# Designing a nanobody against Legionella PraB

The target is Protein activator of alkane oxidation PraB, from Legionella.

Target sequence: MLKKMIMATLCMINLSAYANEDLSCTVEVAVATPPVQFNQNVAFNVTNEFGLSKSLTMFGGKTPQFIDRLPCSPAPLTISATVYSIPTLFQGPAIGQCVLKAGPVILNGSGNSVSVVFPYDFNCPF

Starting nanobody, numbered sequentially along the chain: QVQLVESGGGLVQAGGSLRLSCAASGSISSFNPMGWYRQAPGKQRELVAAILTRGSTLYADSVKGRFTISRDNAKNTVYLQMNSLKPGDTAVYYCNLLQLRDGTQSDYWGQGTQVTVSS

Modelled complex:
């Protein structure tokens, strides 16, 4: 049994090298324009409780995009959208932050994805 | 490389219908939202309708209830059924395909097809 445990430990070491994070999961994002205006940005954020934070900002009129290279794991993803008014080249203060109506999302299987559309899939308190 | 070919545009009286088609060819990834955009003279190109990779759809408010986007994945073809057409729908309609491939996101656009709605 010790020899099997040593072999299992070597397999776990190999599984650690083998268990490189699966980063094949994605969030497909879209901005409906209208009602989003061409002079507005929507910053999508994908976060989890383990420090993942990835974002993508889209001007009004942009075609659908992907937030890719997300870990495939049972950790729930929080997807939020922050709306900014842009009277200048620099992003001004946020108009507000919206959260996904469906709540946290789990992308656990390899290559899993979800599609979200701002504003239709989001609750905006403003 | 992807090529998009639109068809189905033309001249139609207000209240009429048209169906646009956009056939995509080439090497198409499995992450490939498609949509219809339109541009009238002197205006910015605007979204009309899109169908996302997993089948979710979105529409511009001005076309909701009148236009329907659909997709035949086997043919890599997206359609726009346009009913109850109004003179304000007059524009060049462009098909778009965006794909994610090996960490790269690339937009492909068709040549455009003219839709003219007479009063």
């Amino acid at each position: 049994m010790l020899k099997k445990m040593i072999m299992a430990t070597l397999c776990m070491i190999n599984l650690s090298a083998y268990a490189n994070e699966d980063l094949s999961c994605t969030v497909e994002v879209a901005v409906a324009t209208p009602p989003v205006q061409f002079n507005q940005n929507v910053a999508f954020n994908v976060t989890n409780e383990f420090g993942l934070s990835k974002s993508l900002t889209m001007f009004g009129g942009k075609t659908p995009q992907f937030i890719d290279r997300l870990p495939c794991s049972p950790a729930p993803l929080t997807i939020s959208a922050t709306v900014y008014s842009i009277p200048t080249l620099f992003q001004g203060p946020a108009i507000g932050q919206c959260v996904l109506k469906a709540g946290p999302v789990i992308l656990n299987g390899s290559g899993n994805s979800v599609s979200v559309v701002f504003p239709y899939d989001f609750n905006c308190p403003f | 490389q992807v090529q998009l070919v639109e068809s189905g545009g033309g001249l139609v009286q207000a209240g009429g219908s048209l169906r646009l088609s956009c056939a995509a060819s080439g090497s198409i990834s499995s992450f490939n939202p498609m949509g219809w955009y339109r541009q009238a003279p002197g205006k910015q190109r605007e979204l009309v309708a899109a169908i996302l990779t997993r089948g979710s759809t979105l529409y511009a408010d001005s076309v909701k209830g009148r236009f329907t986007i659909s997709r035949d994945n086997a043919k890599n073809t997206v359609y726009l059924q346009m009913n109850s057409l109004k003179p304000g729908d007059t524009a060049v309609y462009y098909c778009n395909l965006l794909q994610l491939r090996d960490g790269t996101q690339s937009d492909y656009w068709g040549q455009g097809t003219q839709v003219t709605v007479s009063s």

All structures and binding effects here are computed predictions, not measurements.

## 1. R54T + L98N

Problem: The binder's Arg54, in CDR2, rests against target Ser113, while Leu98, in CDR3, lies over target Pro64, Gln65 and Phe66. What does R54T + L98N do?

Solution: The pair is predicted to improve binding and becomes the running best. Thr54 hydrogen-bonds to target Ser115, and Asn98 to the backbone of target Pro64. Short polar side chains may suit these partners, though neither mutation is isolated.

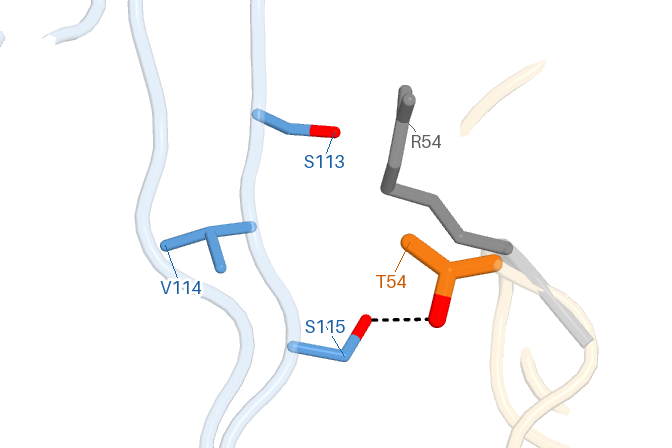
R54T near target Ser113, Val114 and Ser115, with the old side chain gray, the new one orange and target residues blue. Here and below, any dashes link polar atoms that lie close in one sampled model; a bond that most other predictions lack is treated as absent in the text.

## 2. L100V

Problem: Leu100, in the binder's CDR3, touches target Phe66 and Asp68. How does L100V compare?

Solution: It is computed to be strongly unfavorable and is dropped. Valine keeps Phe66 but loses Asp68, suggesting that leucine's extra reach matters.

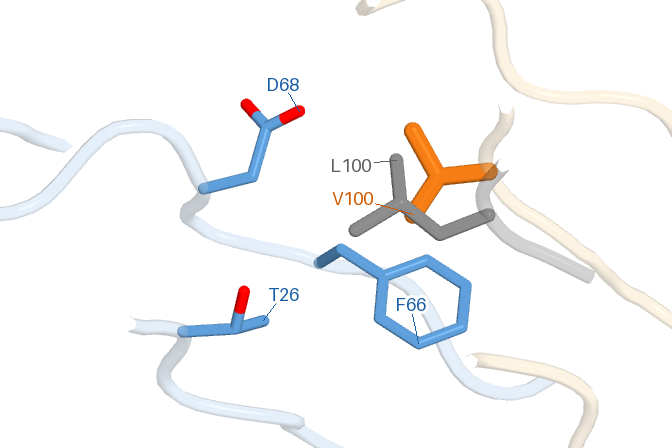
L100V beside target Thr26, Phe66 and Asp68.

## 3. L52E + Y59H

Problem: In CDR2, Leu52 nestles against target Glu28, Ala30, Pro64 and Ser115, and Tyr59 grazes target Tyr120. What follows from L52E + Y59H?

Solution: The calculation heavily disfavors this candidate and finds no reliable binding arrangement. Glutamate might be repelled by Glu28, but the histidine could also contribute.

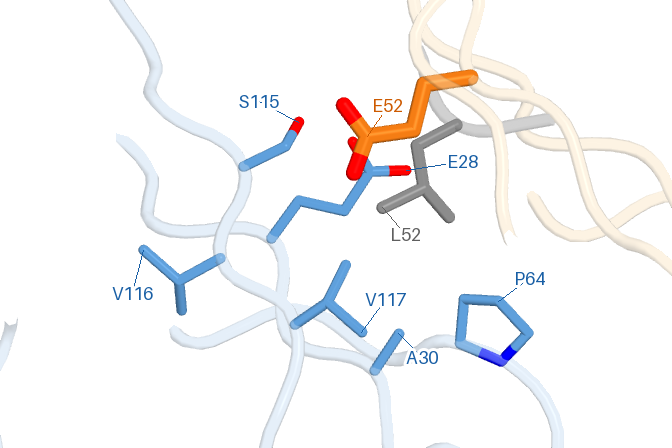
L52E overlaid on the earlier design's pose, near target Glu28, Ala30, Pro64 and Ser115.

## 4. N98L + G103Y + Q105N

Problem: Within CDR3, Asn98 bonds to the backbone of target Pro64, Gly103 brushes target Asp68, and Gln105 lies against target Phe66, bonding to its backbone. How does N98L + G103Y + Q105N fare?

Solution: A much weaker binder is expected, and its placement is uncertain. Leucine cannot make asparagine's side-chain hydrogen bond, and the shorter Asn105 may fall short of Phe66.

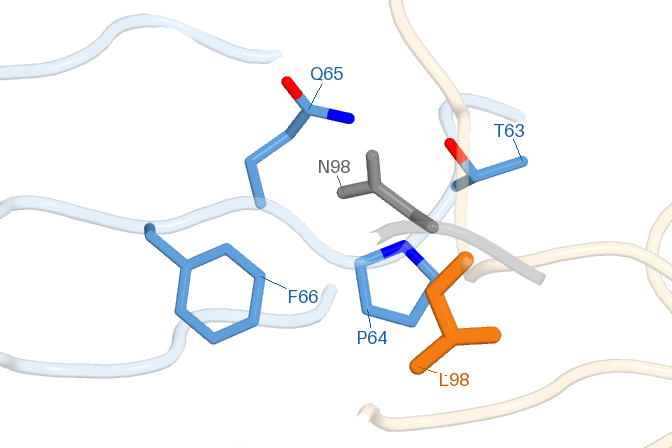
N98L overlaid on the earlier design's pose, near target Thr63, Pro64, Gln65 and Phe66.

## 5. T54R + L100R

Problem: The binder's Thr54 hydrogen-bonds to target Ser115, and Leu100 meets target Phe66 and Asp68. What happens with T54R + L100R?

Solution: Binding is predicted to be severely impaired, so the running best stands. Arg100 keeps both neighbors and forms a salt bridge with Asp68, while Arg54 touches target Val114 without bonding to Ser115. The salt bridge apparently cannot offset the pair's costs.

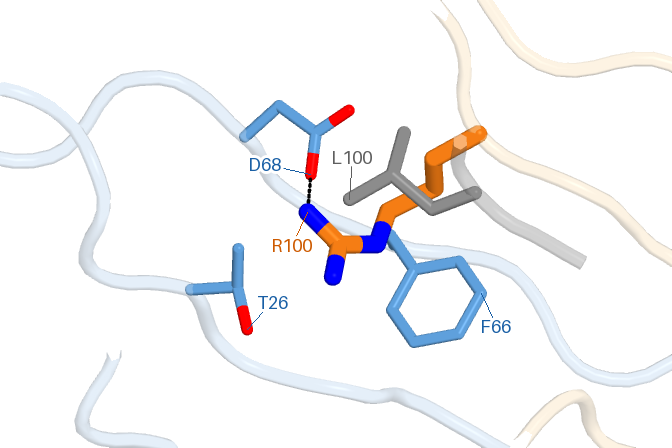
L100R beside target Thr26, Phe66 and Asp68.

## 6. L52N + N98W

Problem: The binder's Leu52 sits among target Glu28, Ala30, Pro64 and Ser115, and Asn98 bonds to Pro64's backbone. What is the effect of L52N + N98W?

Solution: The pair is computed to be very unfavorable, with no dependable model of the complex. Lost hydrophobic packing at 52 or crowding at 98 could be responsible.

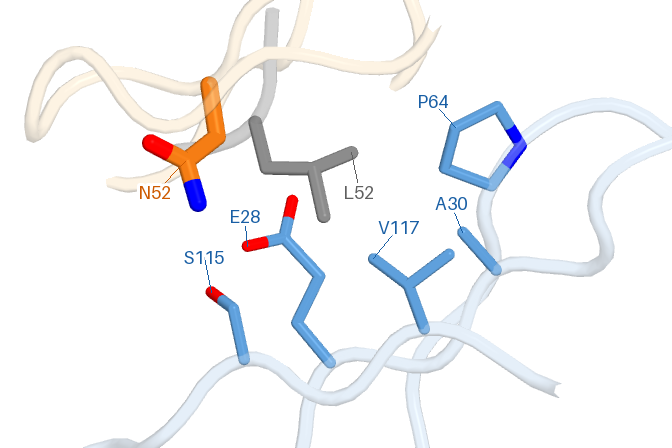
L52N overlaid on the earlier design's pose, near target Glu28, Ala30, Pro64 and Ser115.

## 7. P33W

Problem: Pro33, in CDR1, contacts target Glu28, Pro64 and Phe66. What does P33W change?

Solution: Tryptophan is strongly disfavored by the calculation, which cannot place this binder with confidence. Its double ring is probably too large for the space.

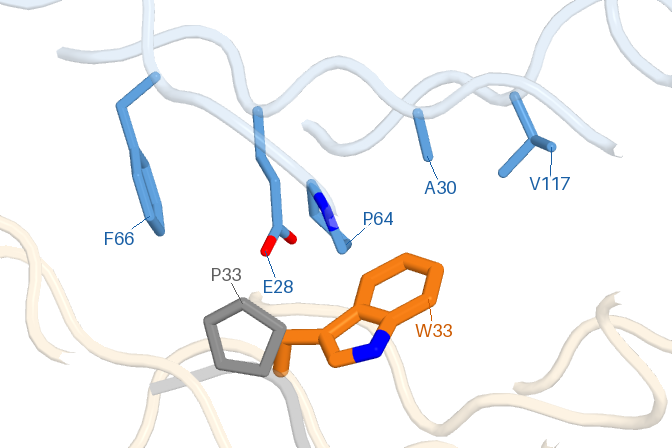
P33W near target Glu28, Pro64 and Phe66.

## 8. F31I

Problem: Phe31, also in CDR1, leans on target Thr26 and Phe66. Where does F31I lead?

Solution: Predicted binding is essentially unchanged, and Phe31 stays. Isoleucine makes no lasting target contact, so the ring seems dispensable. Elsewhere, binder Asp107 gains a hydrogen bond to target Gln65, while Asn98 loses its bond to target Pro64.

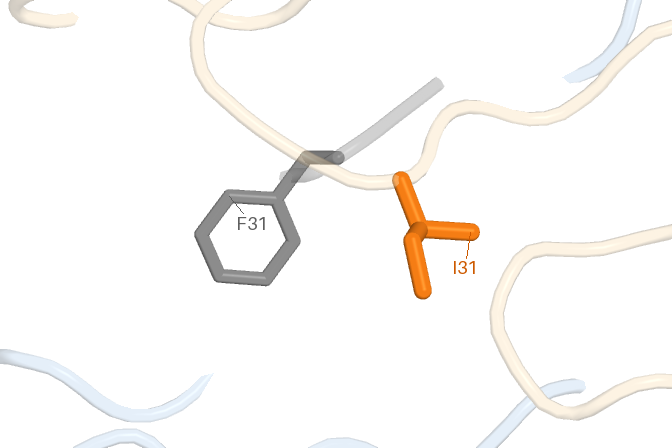
F31I, with the old binder overlaid on the new pose and no target residue close enough to draw.

## 9. L100Y + Q105I

Problem: The binder's Leu100 spans target Phe66 and Asp68, and Gln105 touches Phe66 and bonds to its backbone. How does L100Y + Q105I perform?

Solution: This candidate is expected to be a far weaker binder and is discarded. Tyr100 keeps both contacts, but Ile105 only rests against Phe66. The missing backbone bond is a plausible cost. Binder Asn98 gains a bond to target Thr63, while framework Gln44 leaves target Phe38.

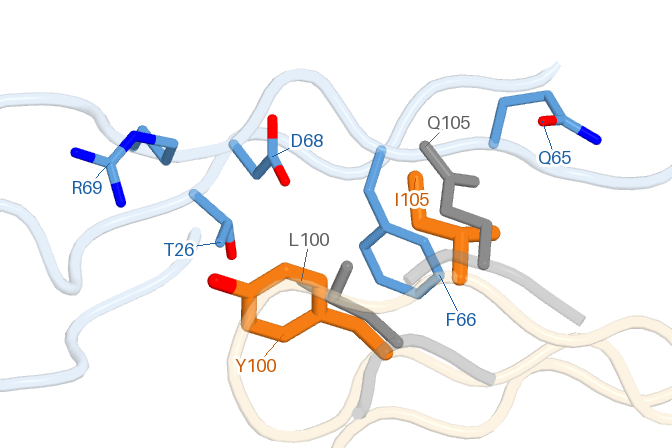
L100Y + Q105I near target Gln65, Phe66 and Asp68.

## 10. L58I + L100P

Problem: Leu58, in CDR2, covers target Ala32 and Val117, while Leu100 reaches target Phe66 and Asp68. What comes of L58I + L100P?

Solution: The mutations are predicted to impair binding greatly. Ile58 retains only Val117 and Pro100 only Phe66, while binder Phe31 and Leu52 also shed contacts. Proline may both fall short, as valine did, and distort CDR3.

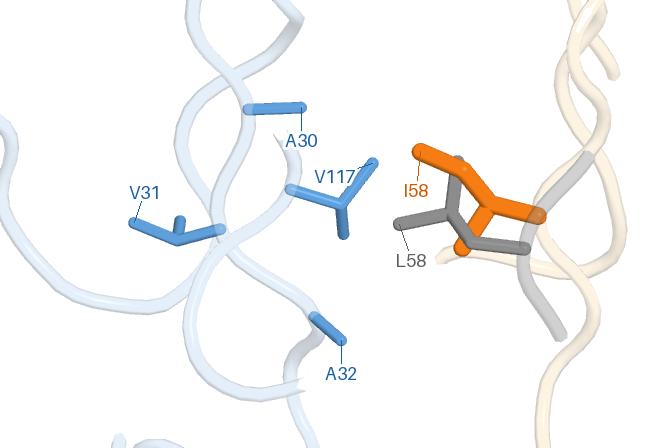
L58I near target Ala30, Ala32 and Val117.

## 11. P33S

Problem: The binder's Pro33 still adjoins target Glu28, Pro64 and Phe66. What about P33S?

Solution: Serine is computed to be favorable and joins the running best. It touches only Pro64, so contacts do not explain the gain. Given the tryptophan result, a small residue may relieve crowding or let CDR1 relax.

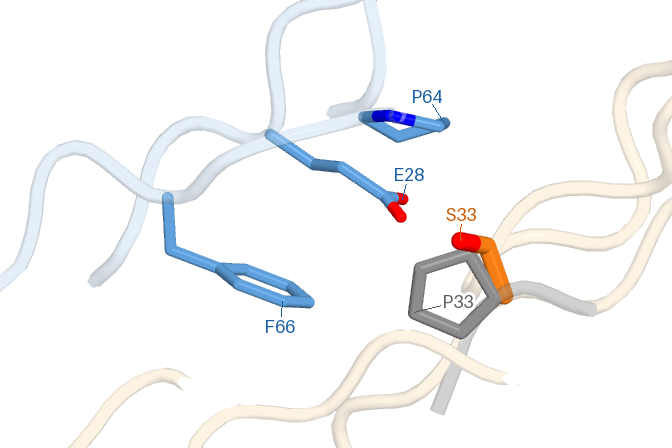
P33S beside target Glu28, Pro64 and Phe66.

## 12. F31A + T54F + D107N

Problem: The binder's Phe31 touches target Phe66, Thr54 touches target Val114 and bonds to Ser115, and CDR3's Asp107 bonds to target Thr63. What does F31A + T54F + D107N bring?

Solution: The calculation finds little difference, and the running best is kept. Ala31 still meets Phe66, Asn107 still bonds to Thr63, and Phe54 shifts to target Ser113. The Ser115 bond appears nonessential, although opposing effects could cancel.

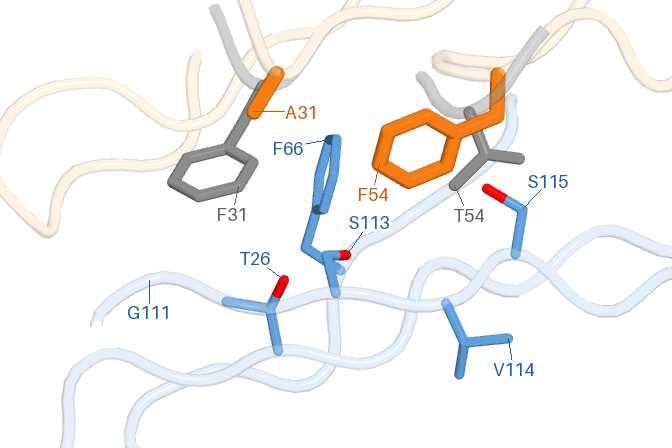
T54F and F31A near target Phe66, Ser113, Val114 and Ser115.

## 13. L100F + D107T

Problem: The binder's Leu100 lies against target Phe66 and Asp68, and Asp107 hydrogen-bonds to target Thr63. How does L100F + D107T compare?

Solution: Much weaker binding is expected, so neither is kept. Phe100 adds contact with target Thr26, but Thr107 only skims target Thr63 and Gln65. The lost hydrogen bond or the ring's bulk may outweigh the added packing.

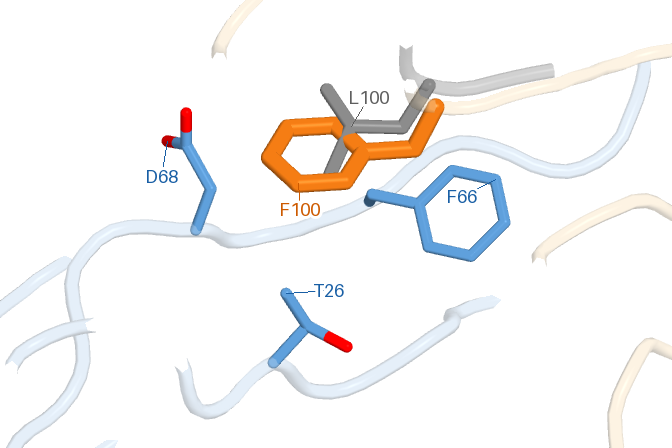
L100F beside target Thr26, Phe66 and Asp68.

## 14. F31K + T53L + D107E

Problem: The binder's Phe31 touches target Phe66, CDR2's Thr53 bonds to target Glu28 through backbone and side chain, and Asp107 bonds to target Thr63. What results from F31K + T53L + D107E?

Solution: The trio is favored by the calculation and becomes the running best. Lys31 hydrogen-bonds to target Thr26 and the backbone of target Ser24. Leu53 keeps the backbone bond and packs against target Glu28, Phe66 and Ser113. Glu107 holds Thr63 and adds a salt bridge to target Lys62.

Binder Ser33 now bonds to Glu28, perhaps replacing threonine's hydroxyl, and Asn98 bonds to Thr63. Longer side chains seem to reach new partners, but the credit cannot be divided.

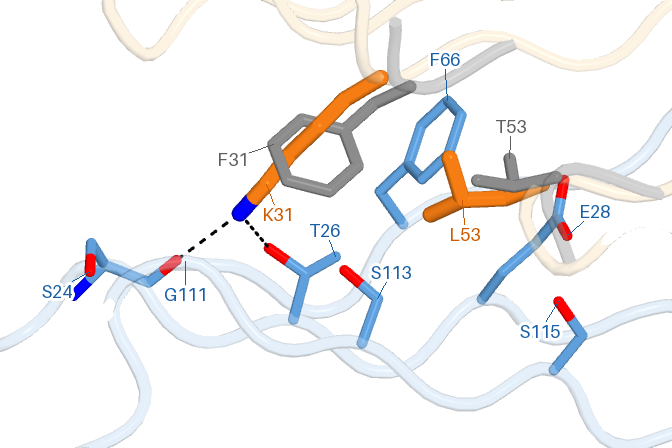
F31K and T53L near target Ser24, Thr26, Glu28, Phe66 and Ser113.

## 15. L53I

Problem: The binder's Leu53 contacts target Glu28, Phe66 and Ser113, with a backbone bond to Glu28. What does L53I do?

Solution: The mutation is computed to be roughly neutral, and leucine stays. Isoleucine preserves those contacts, though binder Thr54 loses its backbone bond to target Ser115. Either branching pattern seems to fit.

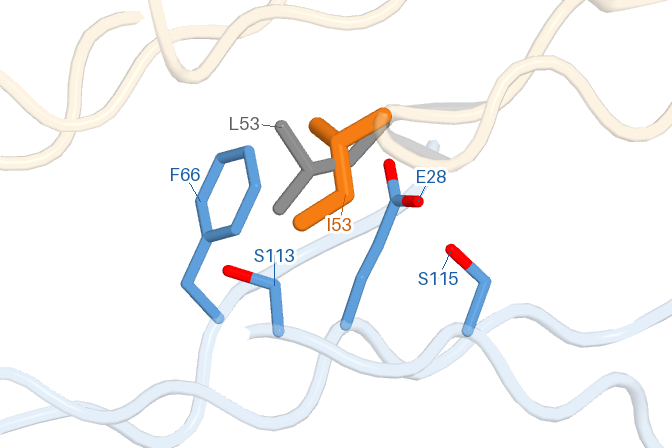
L53I beside target Glu28, Phe66 and Ser113.

## 16. L58G + E107K

Problem: The binder's Leu58 now rests on target Val117 and Tyr120, while Glu107 pairs with target Lys62 and bonds to Thr63. How does L58G + E107K fare?

Solution: It is predicted to impair binding sharply and is set aside. Gly58 makes no stable contact, and Lys107 keeps the Thr63 bond but loses the salt bridge. Missing packing and like charges near Lys62 may both hurt.

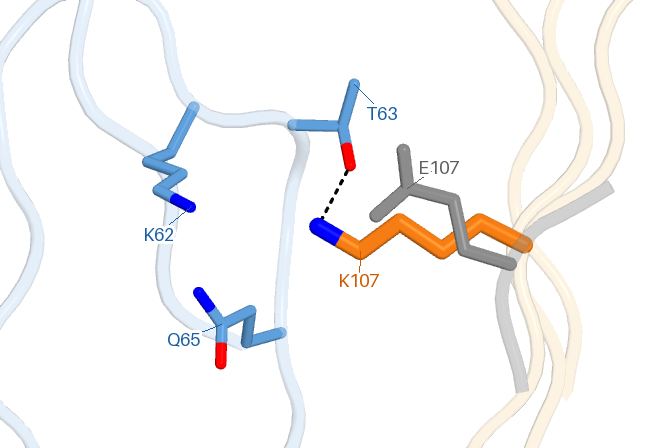
E107K near target Lys62, Thr63 and Gln65.

## What PraB wants from a binder

The best design carries F31K + P33S + T53L + R54T + L98N + D107E. It is predicted to bind far better than the start, with a confidently modeled interface.

Final sequence: QVQLVESGGGLVQAGGSLRLSCAASGSISSKNSMGWYRQAPGKQRELVAAILLTGSTLYADSVKGRFTISRDNAKNTVYLQMNSLKPGDTAVYYCNLNQLRDGTQSEYWGQGTQVTVSS

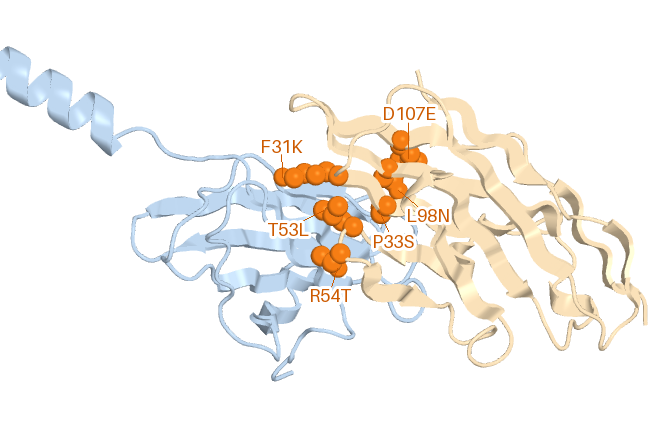
The final complex, with the target pale blue, the binder pale orange and side chains that differ from the start as orange spheres.

Around target Phe66, the predictions favor leucine at binder position 100, which also reaches Asp68, and glutamine at 105 for its bond to Phe66's backbone. Near target Thr63 and Lys62, they favor asparagine at 98 and glutamate at 107, alongside framework Tyr37 and Trp109.

By target Glu28, they favor a small serine at 33, leucine at 52, and leucine or isoleucine at 53. Leu58 covers target Val117 and Tyr120. Positions 31 and 54 look more tolerant, with lysine and threonine supplying hydrogen bonds.

The clearest things to avoid are tryptophan at 33 and valine at 100. On evidence from combined mutations only, the predictions also discourage other replacements at 100, polar residues at 52, glycine at 58, loss of Gln105 and a positive charge at 107.